The surface this antibody Fv covered was mostly helical, with a few loop residues alongside, on a polymerase nucleotidyl transferase domain-containing protein from Caldiarchaeum subterraneum. All structures and outcomes here were computed, and none was checked at the bench.

Target: MREARRRREIFQNLQHYLQKIKEAVKQLDNEARLYLFGSAARGDHIYASDVDILIVTKLHPAHVIAYLRELGFDEPFEFHVAWGERAEMYLKSADKIVEL

Starting Fv: VH: EVQLVESGAEVKKPGASVKVSCKASGYTFSVQLMHWVRQAPGQRLEWMGWIFPLAGITKYSQKFQDRVTITRDTSASTAYMELSSLRSEDTAIYYCARAAQAKFGPDVSPPNNYFEYWGQGTLVTVSS VL: QSALTQPASVSGSPGQSITISCTGTSSDIGRNKYVSWFQQHPGKAPKLMLYDDSKRPSGVSSRFSGSKSGNTASLTISGLQAEDEADYYCSSRASNNLYVFGGGTKLTVL

Modelled complex:
Amino acid sequence: MREARRRREIFQNLQHYLQKIKEAVKQLDNEARLYLFGSAARGDHIYASDVDILIVTKLHPAHVIAYLRELGFDEPFEFHVAWGERAEMYLKSADKIVEL
Amino acid sequence: EVQLVESGAEVKKPGASVKVSCKASGYTFSVQLMHWVRQAPGQRLEWMGWIFPLAGITKYSQKFQDRVTITRDTSASTAYMELSSLRSEDTAIYYCARAAQAKFGPDVSPPNNYFEYWGQGTLVTVSS
Amino acid sequence: QSALTQPASVSGSPGQSITISCTGTSSDIGRNKYVSWFQQHPGKAPKLMLYDDSKRPSGVSSRFSGSKSGNTASLTISGLQAEDEADYYCSSRASNNLYVFGGGTKLTVL
């Protein structure tokens, strides 16, 4: 299946894709900070897992997500866009976070 | 097929303003950056700025930030560049440009790092 | 404003190889900056010849190759042909998220 092959490619080259996502977001907001969390951050993910990415920016979440999807960053990536107190809630509640 | 079609040539007097349009087709206009680049006769290319049409966010080069305004009309898939307080040295060809869309794979390029699609250019002549 | 440095002109004979350099600071070109190259014939819009330092868009001849070492990027044209006579520009995205171009290099094919 083309979708299963794409997911395998992404997980086998995850750091490359994470770097590209970071560069894309920083194009829009150079001060944005990005974090990997969830199963991918813990190292216990499987190919069916989501790759959860927190994007800390004042930009509107829907605009950032639309931008990334247009660039082809679809599944398995789950983008969580937040600022201020909401971003702090993500950072405090996750058991493992890796800044990208 | 991506196409960028600019408005026609303009002749202006010093002190006036000019607004060049760039109508895009062949892609989702609102979610891709649109850049403006100019070239005076015999001179190098100069980057002026970009707009993210969905959000209306702009970034301007330091040289032009006091005189350039980049806008868009998302319903018309059109970007605009307005340059005010024109001088004779603003005589140039003004291009809109868009980066290639990223491809999936380990060789995915950073988005908007290079200008693959260019408008045909709009000659603006500033003379008395 | 910051600009990338290119030689003003280079020349070569048909069939030869030539190289055009593009030098900036580490904030302009360095390890994590990507360089593009454009060819421009008189009266025409620039044409992208290379991106990401060395990758060719579809339809660009393999005679055009690129490399980067330190803060200098290079465009190499092998098997020089008359139609290669044009102006060549490098560009990159600087660290403050601004785009810069080189001053351009006029290539003459003798």

Binder residues are marked HC (heavy chain) or LC (light chain) and numbered sequentially along each chain; unmarked residues are the target's. The parent is the best design so far, kept until a mutant beats it.

## Mutant 1

In HC T28L/F52R/G105D with LC Y99F, the old HC F52 lay against L28 and Y67, and HC T28 grazed E70. The HC G105 backbone hydrogen-bonded to Y17, and LC Y99 to Q27. These swaps sharply reduced predicted binding. No reliable pose emerged, but arginine plausibly suited the hydrophobic L28/Y67 patch poorly.

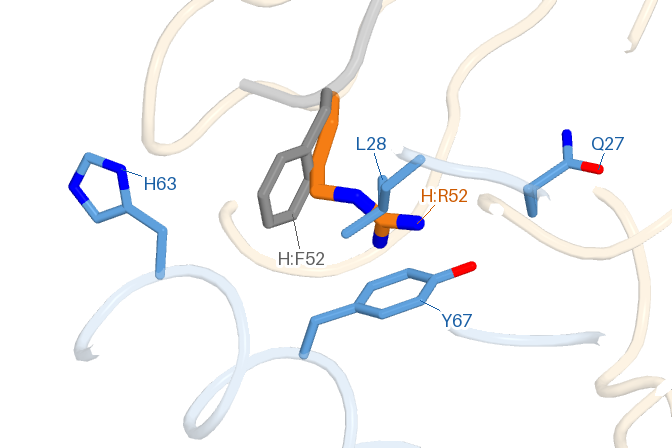
HC F52R overlaid on the parent's pose, old side chain gray and new orange, with target Q27, L28, H63 and Y67 blue. These views use one predicted model apiece and draw its polar contacts as dashes; the text goes by what most predictions agree on, which may be fewer bonds.

## Mutant 2

HC L54D/P111Y with LC Y99R replaced residues touching H63, L71 and Q27, respectively. Afterward, the target was predicted to be bound far worse. The pose was uncertain; two new charges and a bulky ring offered several possible causes.

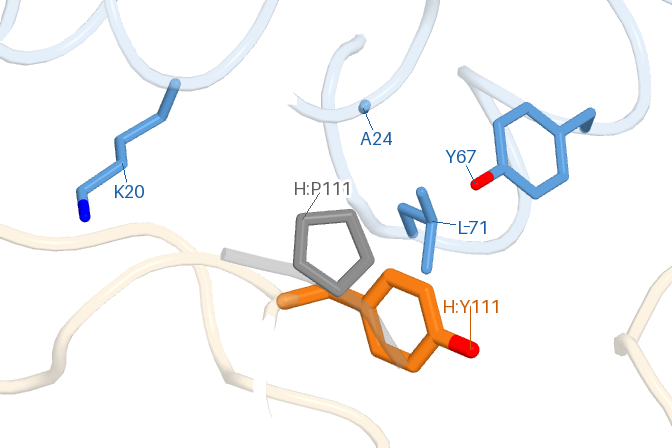
HC P111Y with target K20, A24, Y67 and L71.

## Mutant 3

HC F52Y/N112L with LC R31S changed the ring on L28 and Y67, an asparagine grazing Q27, and an arginine without a steady partner. Computed against the parent, the outcome was positive, making this the new parent.

HC Y52 kept its packing, added H63, and hydrogen-bonded to the H63 and Y67 backbones. HC L112 settled against K20, A24 and L71. Adding a hydroxyl without sacrificing the ring probably helped, though no swap was isolated.

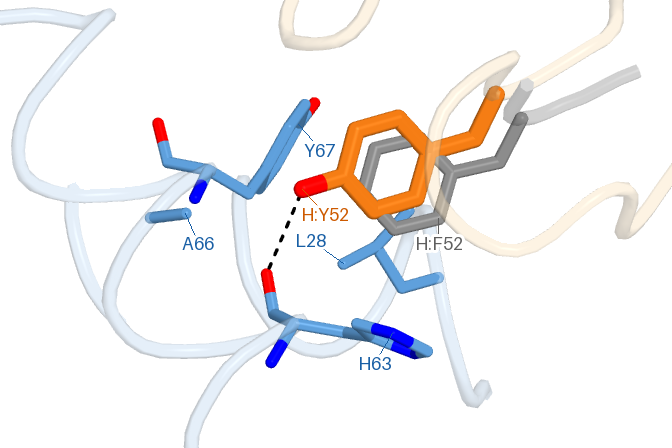
HC F52Y with target L28, H63, A66 and Y67.

## Mutant 4

Next came HC Q32R/A102F/F104M with LC N96Y. The old HC residues touched E70, L71 and R6, respectively; LC N96 had no regular contact. The predicted effect was favorable, and all four were carried forward.

HC R32 stayed on E70, while HC F102 covered L71, G72 and F73. HC M104 reached I10, Y17, F73, D74 and F77. LC Y96 lay along E23 and K26, its backbone bonding to Q27. Broader packing likely explained the shared gain.

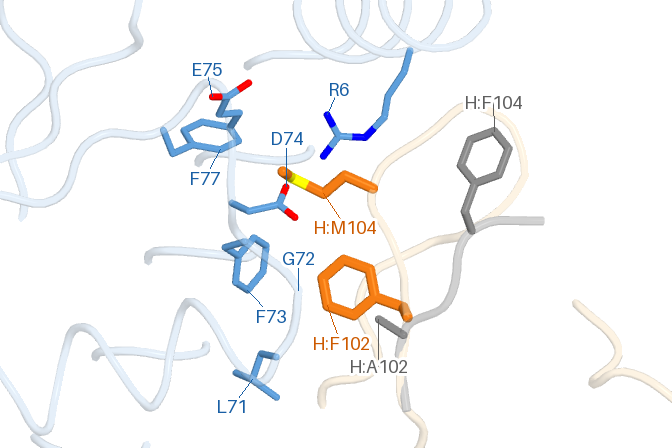
HC A102F/F104M, the old binder overlaid on the new pose, with target R6, L71, F73 and F77.

## Mutant 5

HC L54E/F102Y/P110L altered the leucine on H63, the ring on L71, G72 and F73, and the proline against Y17, K20 and F73. In this binder, the combination greatly weakened modelled binding and left no trustworthy pose. Both acidic swaps at HC 54 had now fared badly, though neither was tested alone.

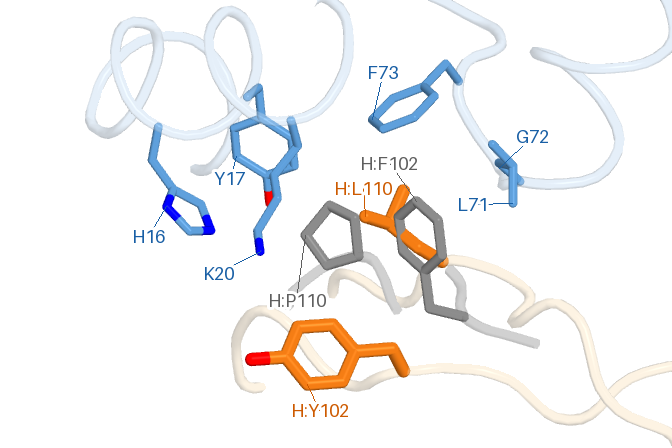
HC F102Y/P110L with target Y17, K20, L71 and F73.

## Mutant 6

HC R32Y replaced the arginine resting on E70. Following it, the target was expected to be bound less well. Tyrosine hydrogen-bonded to E70, but HC F102 lost G72 and F73. The new bond apparently could not repay that packing, or the lost positive charge beside a glutamate.

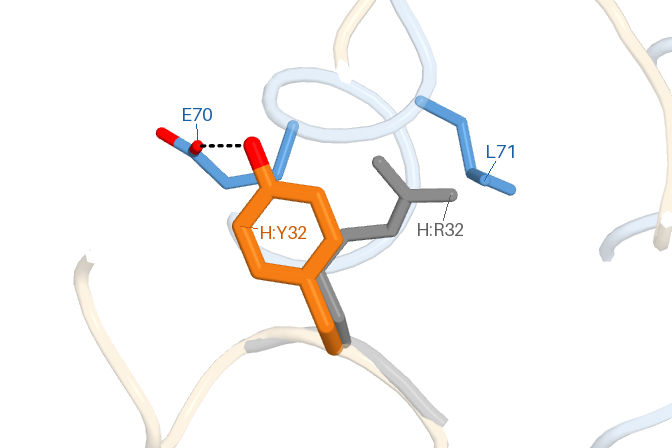
HC R32Y with target E70 and L71.

## Mutant 7

HC L112E replaced a leucine then lying against K20, E23 and A24. Against the parent, computed binding improved, and this mutant took over.

HC E112 leaned on Q27 and hydrogen-bonded to Y67. Elsewhere, HC F102 and the HC V108 backbone picked up K20. A carboxylate is a good acceptor for a tyrosine hydroxyl, so that bond and the rearranged loop contacts probably outweighed the leucine's packing.

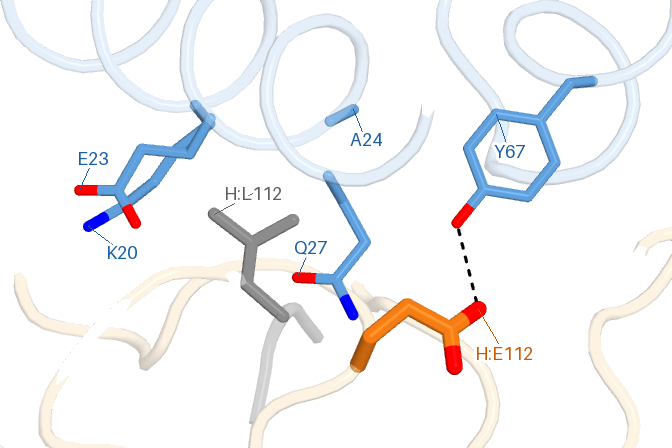
HC L112E with target K20, E23, Q27 and Y67.

## Mutant 8

Before HC Q101V/P110H with LC R93L/Y96T, HC Q101 bonded to the E70 backbone, HC P110 touched E23, LC R93 bonded to Q27, and LC Y96 spanned E23, K26 and Q27. The predicted effect was unfavorable. HC H110 hydrogen-bonded to E23 and Q27, but the other three positions largely let go, which likely cost more.

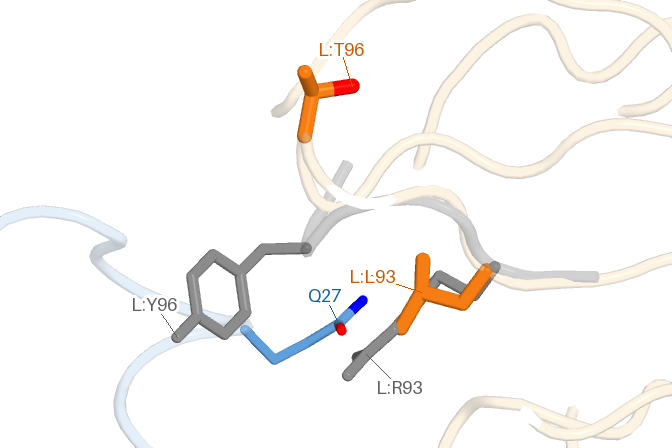
LC R93L/Y96T, the old binder overlaid on the new pose, with target Q27.

## Mutant 9

HC L54M/E112R with LC R93L/Y96D changed the HC contacts to H63, Q27 and Y67 and the LC contacts to E23, K26 and Q27. Together they cut predicted binding severely. HC M54 added A66, and HC R112 formed a salt bridge with E23 but sat near the positive K20. That repulsion, the missing Y67 bond and the loosened LC probably all contributed.

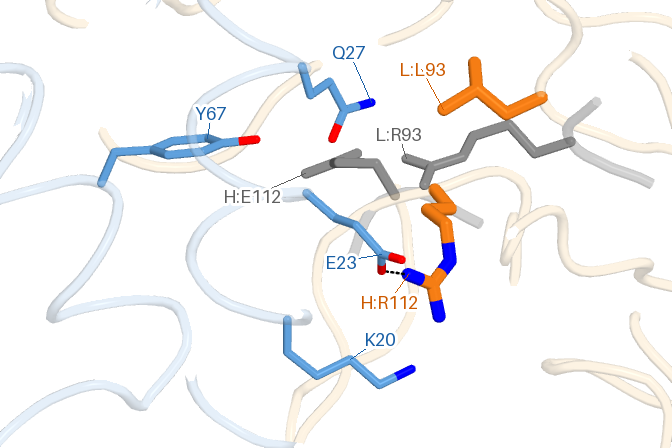
HC E112R and LC R93L with target K20, E23, Q27 and Y67.

## Mutant 10

For HC L33I/D107N/P111L with LC Y96N, the parent had HC L33 on Y67, HC D107 unengaged, HC P111 on L71 and LC Y96 along E23 and K26. After the swaps, the target was predicted to be held less tightly. HC I33 added Q27, HC L111 moved to E23, and LC N96 only brushed N30. Losing the proline and tyrosine packing seemed the likeliest cause.

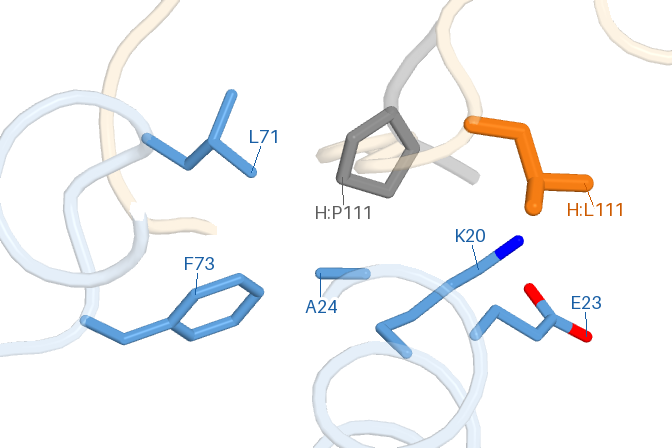
HC P111L with target K20, E23, L71 and F73.

## Mutant 11

HC P110N/P111L with LC Y96N replaced the prolines on E23 and L71 and the tyrosine on E23 and K26. The computed comparison was negative for binding. HC N110 bonded to E23, but the other two disengaged, and HC E112 lost its Y67 bond. The prolines may have held the loop in shape.

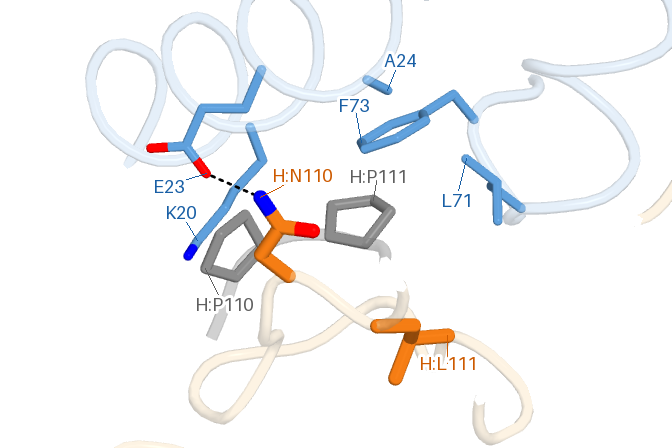
HC P110N/P111L with target K20, E23 and L71.

## Mutant 12

HC L33V/Y52M/D107E with LC Y34W changed two residues on Y67, an unengaged aspartate and a tyrosine skimming K20. The predicted effect was strongly unfavorable. LC W34 gained H16, Q19 and E23, and HC V33 kept Y67. HC M52 retained L28 and Y67 but lost H63 and the backbone bonds, suggesting that hydrophobic contact alone was a poor substitute.

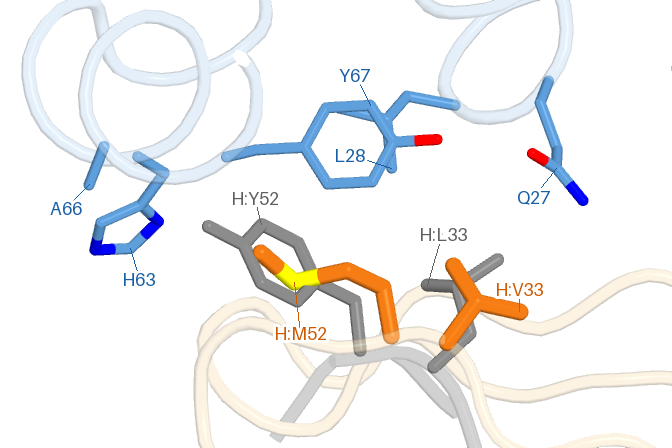
HC L33V/Y52M with target Q27, L28, H63 and Y67.

## Mutant 13

Of the residues replaced in HC H35Y/F102M/D107Y, only HC F102 had steady partners, K20 and F73. The set lowered modelled binding. HC M102 merely grazed L71 and both tyrosines made only glancing contact, so probably nothing replaced the ring's packing.

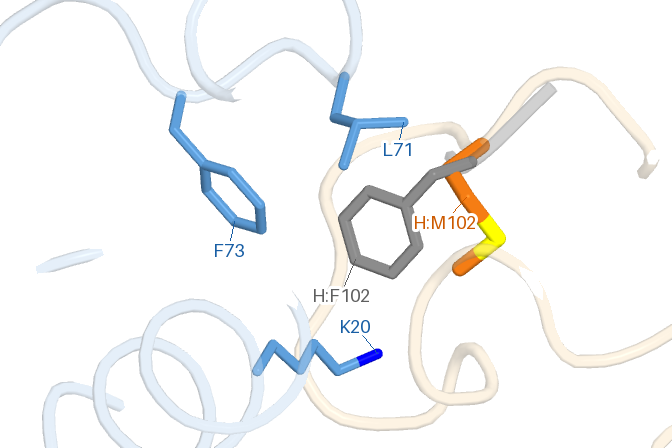
HC F102M with target K20, L71 and F73.

## Mutant 14

HC V31N/Y52R/M104Y with LC N97Q altered contacts to E70, the L28/H63/Y67 patch, Y17 and Q27, respectively. The target was then expected to be bound far more weakly. Without a dependable pose the cause stayed open, though arginine at HC 52 was again a suspect.

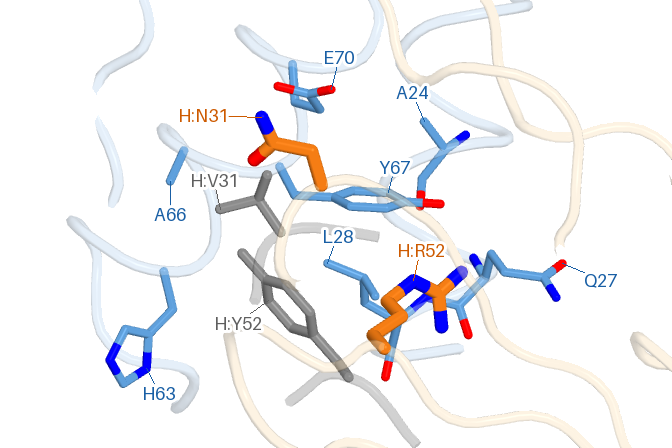
HC V31N/Y52R overlaid on the parent's pose, with target L28, H63, Y67 and E70.

## Mutant 15

HC Y52F/P110N/P111L removed the hydroxyl bonding to the H63 and Y67 backbones, plus the prolines on E23 and L71. Computed against the parent, binding came out worse. HC F52 kept the packing without the bonds, HC N110 made little contact, and HC L111 covered A24, L71 and F73. Either the hydroxyl or loop stiffness could have mattered.

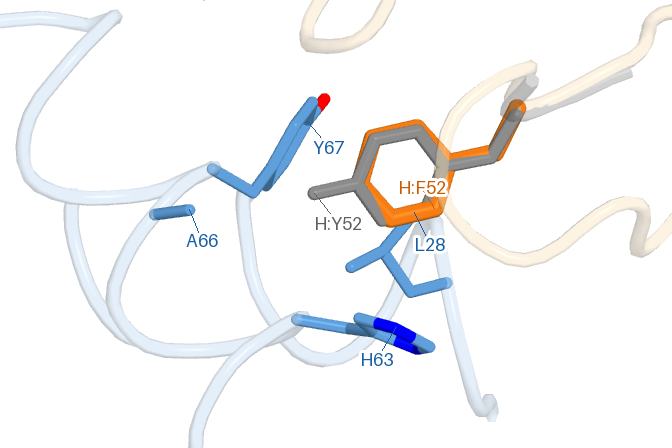
HC Y52F with target L28, H63, A66 and Y67.

## Mutant 16

HC Y52G/F102M/P111V with LC Y96K replaced the aromatics on L28/H63/Y67, K20/F73 and E23/K26, and the proline on L71. The predicted effect was very unfavorable, with no credible pose. Removing three aromatic contacts at once presumably left too little support.

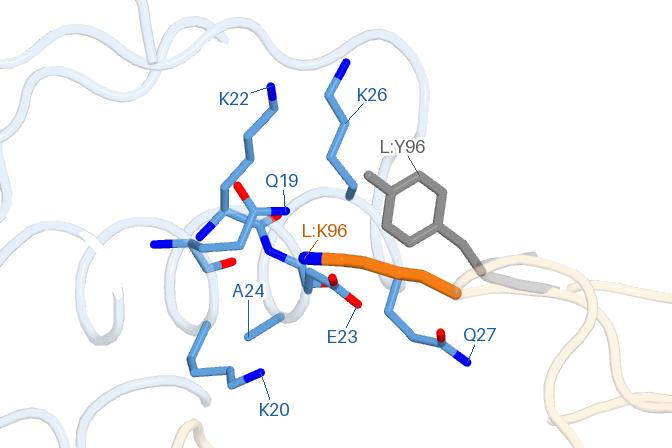
LC Y96K overlaid on the parent's pose, with target K22, E23, K26 and Q27.

## Mutant 17

HC W50L replaced the tryptophan against L28. On its own, the swap reduced predicted binding. HC L50 touched Q27 instead, and although HC K59 reached L28, HC E112 lost its Y67 bond. The large indole probably both covered L28 and supported that bond's geometry.

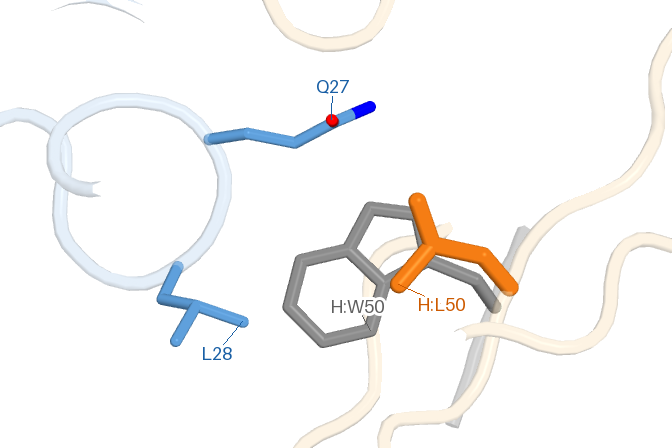
HC W50L with target Q27 and L28.

## Reading the interface

Mutant 7 was best overall, with a confidently modelled interface and far better predicted binding than the start. It carried HC Q32R/F52Y/A102F/F104M/N112E and LC R31S/N96Y.

Final Fv: VH: EVQLVESGAEVKKPGASVKVSCKASGYTFSVRLMHWVRQAPGQRLEWMGWIYPLAGITKYSQKFQDRVTITRDTSASTAYMELSSLRSEDTAIYYCARAAQFKMGPDVSPPENYFEYWGQGTLVTVSS VL: QSALTQPASVSGSPGQSITISCTGTSSDIGSNKYVSWFQQHPGKAPKLMLYDDSKRPSGVSSRFSGSKSGNTASLTISGLQAEDEADYYCSSRASYNLYVFGGGTKLTVL

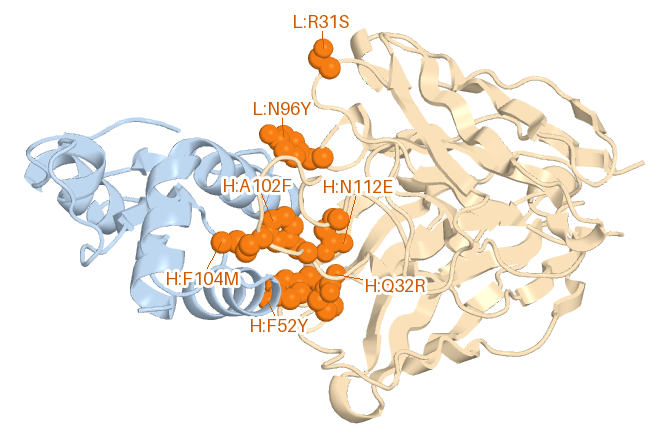
The whole final complex, target pale blue and binder pale orange, with side chains changed from the start as orange spheres.

The predictions favored aromatic packing backed by well-placed hydrogen bonds. Single swaps supported tryptophan at HC 50 over L28, arginine at HC 32 beside E70, and glutamate at HC 112 bonding to Y67. Combined swaps pointed less firmly to tyrosine at HC 52 on L28/H63/Y67, phenylalanine at HC 102 against K20 and F73, and tyrosine at LC 96 along E23 and K26. They also favored keeping the HC 110 and 111 prolines and the polar partners of Q27 at LC 93, 97 and 99.

The predictions argued against charge at HC 52 or 54, arginine at HC 112 near K20, and trading those aromatic contacts for new ones elsewhere.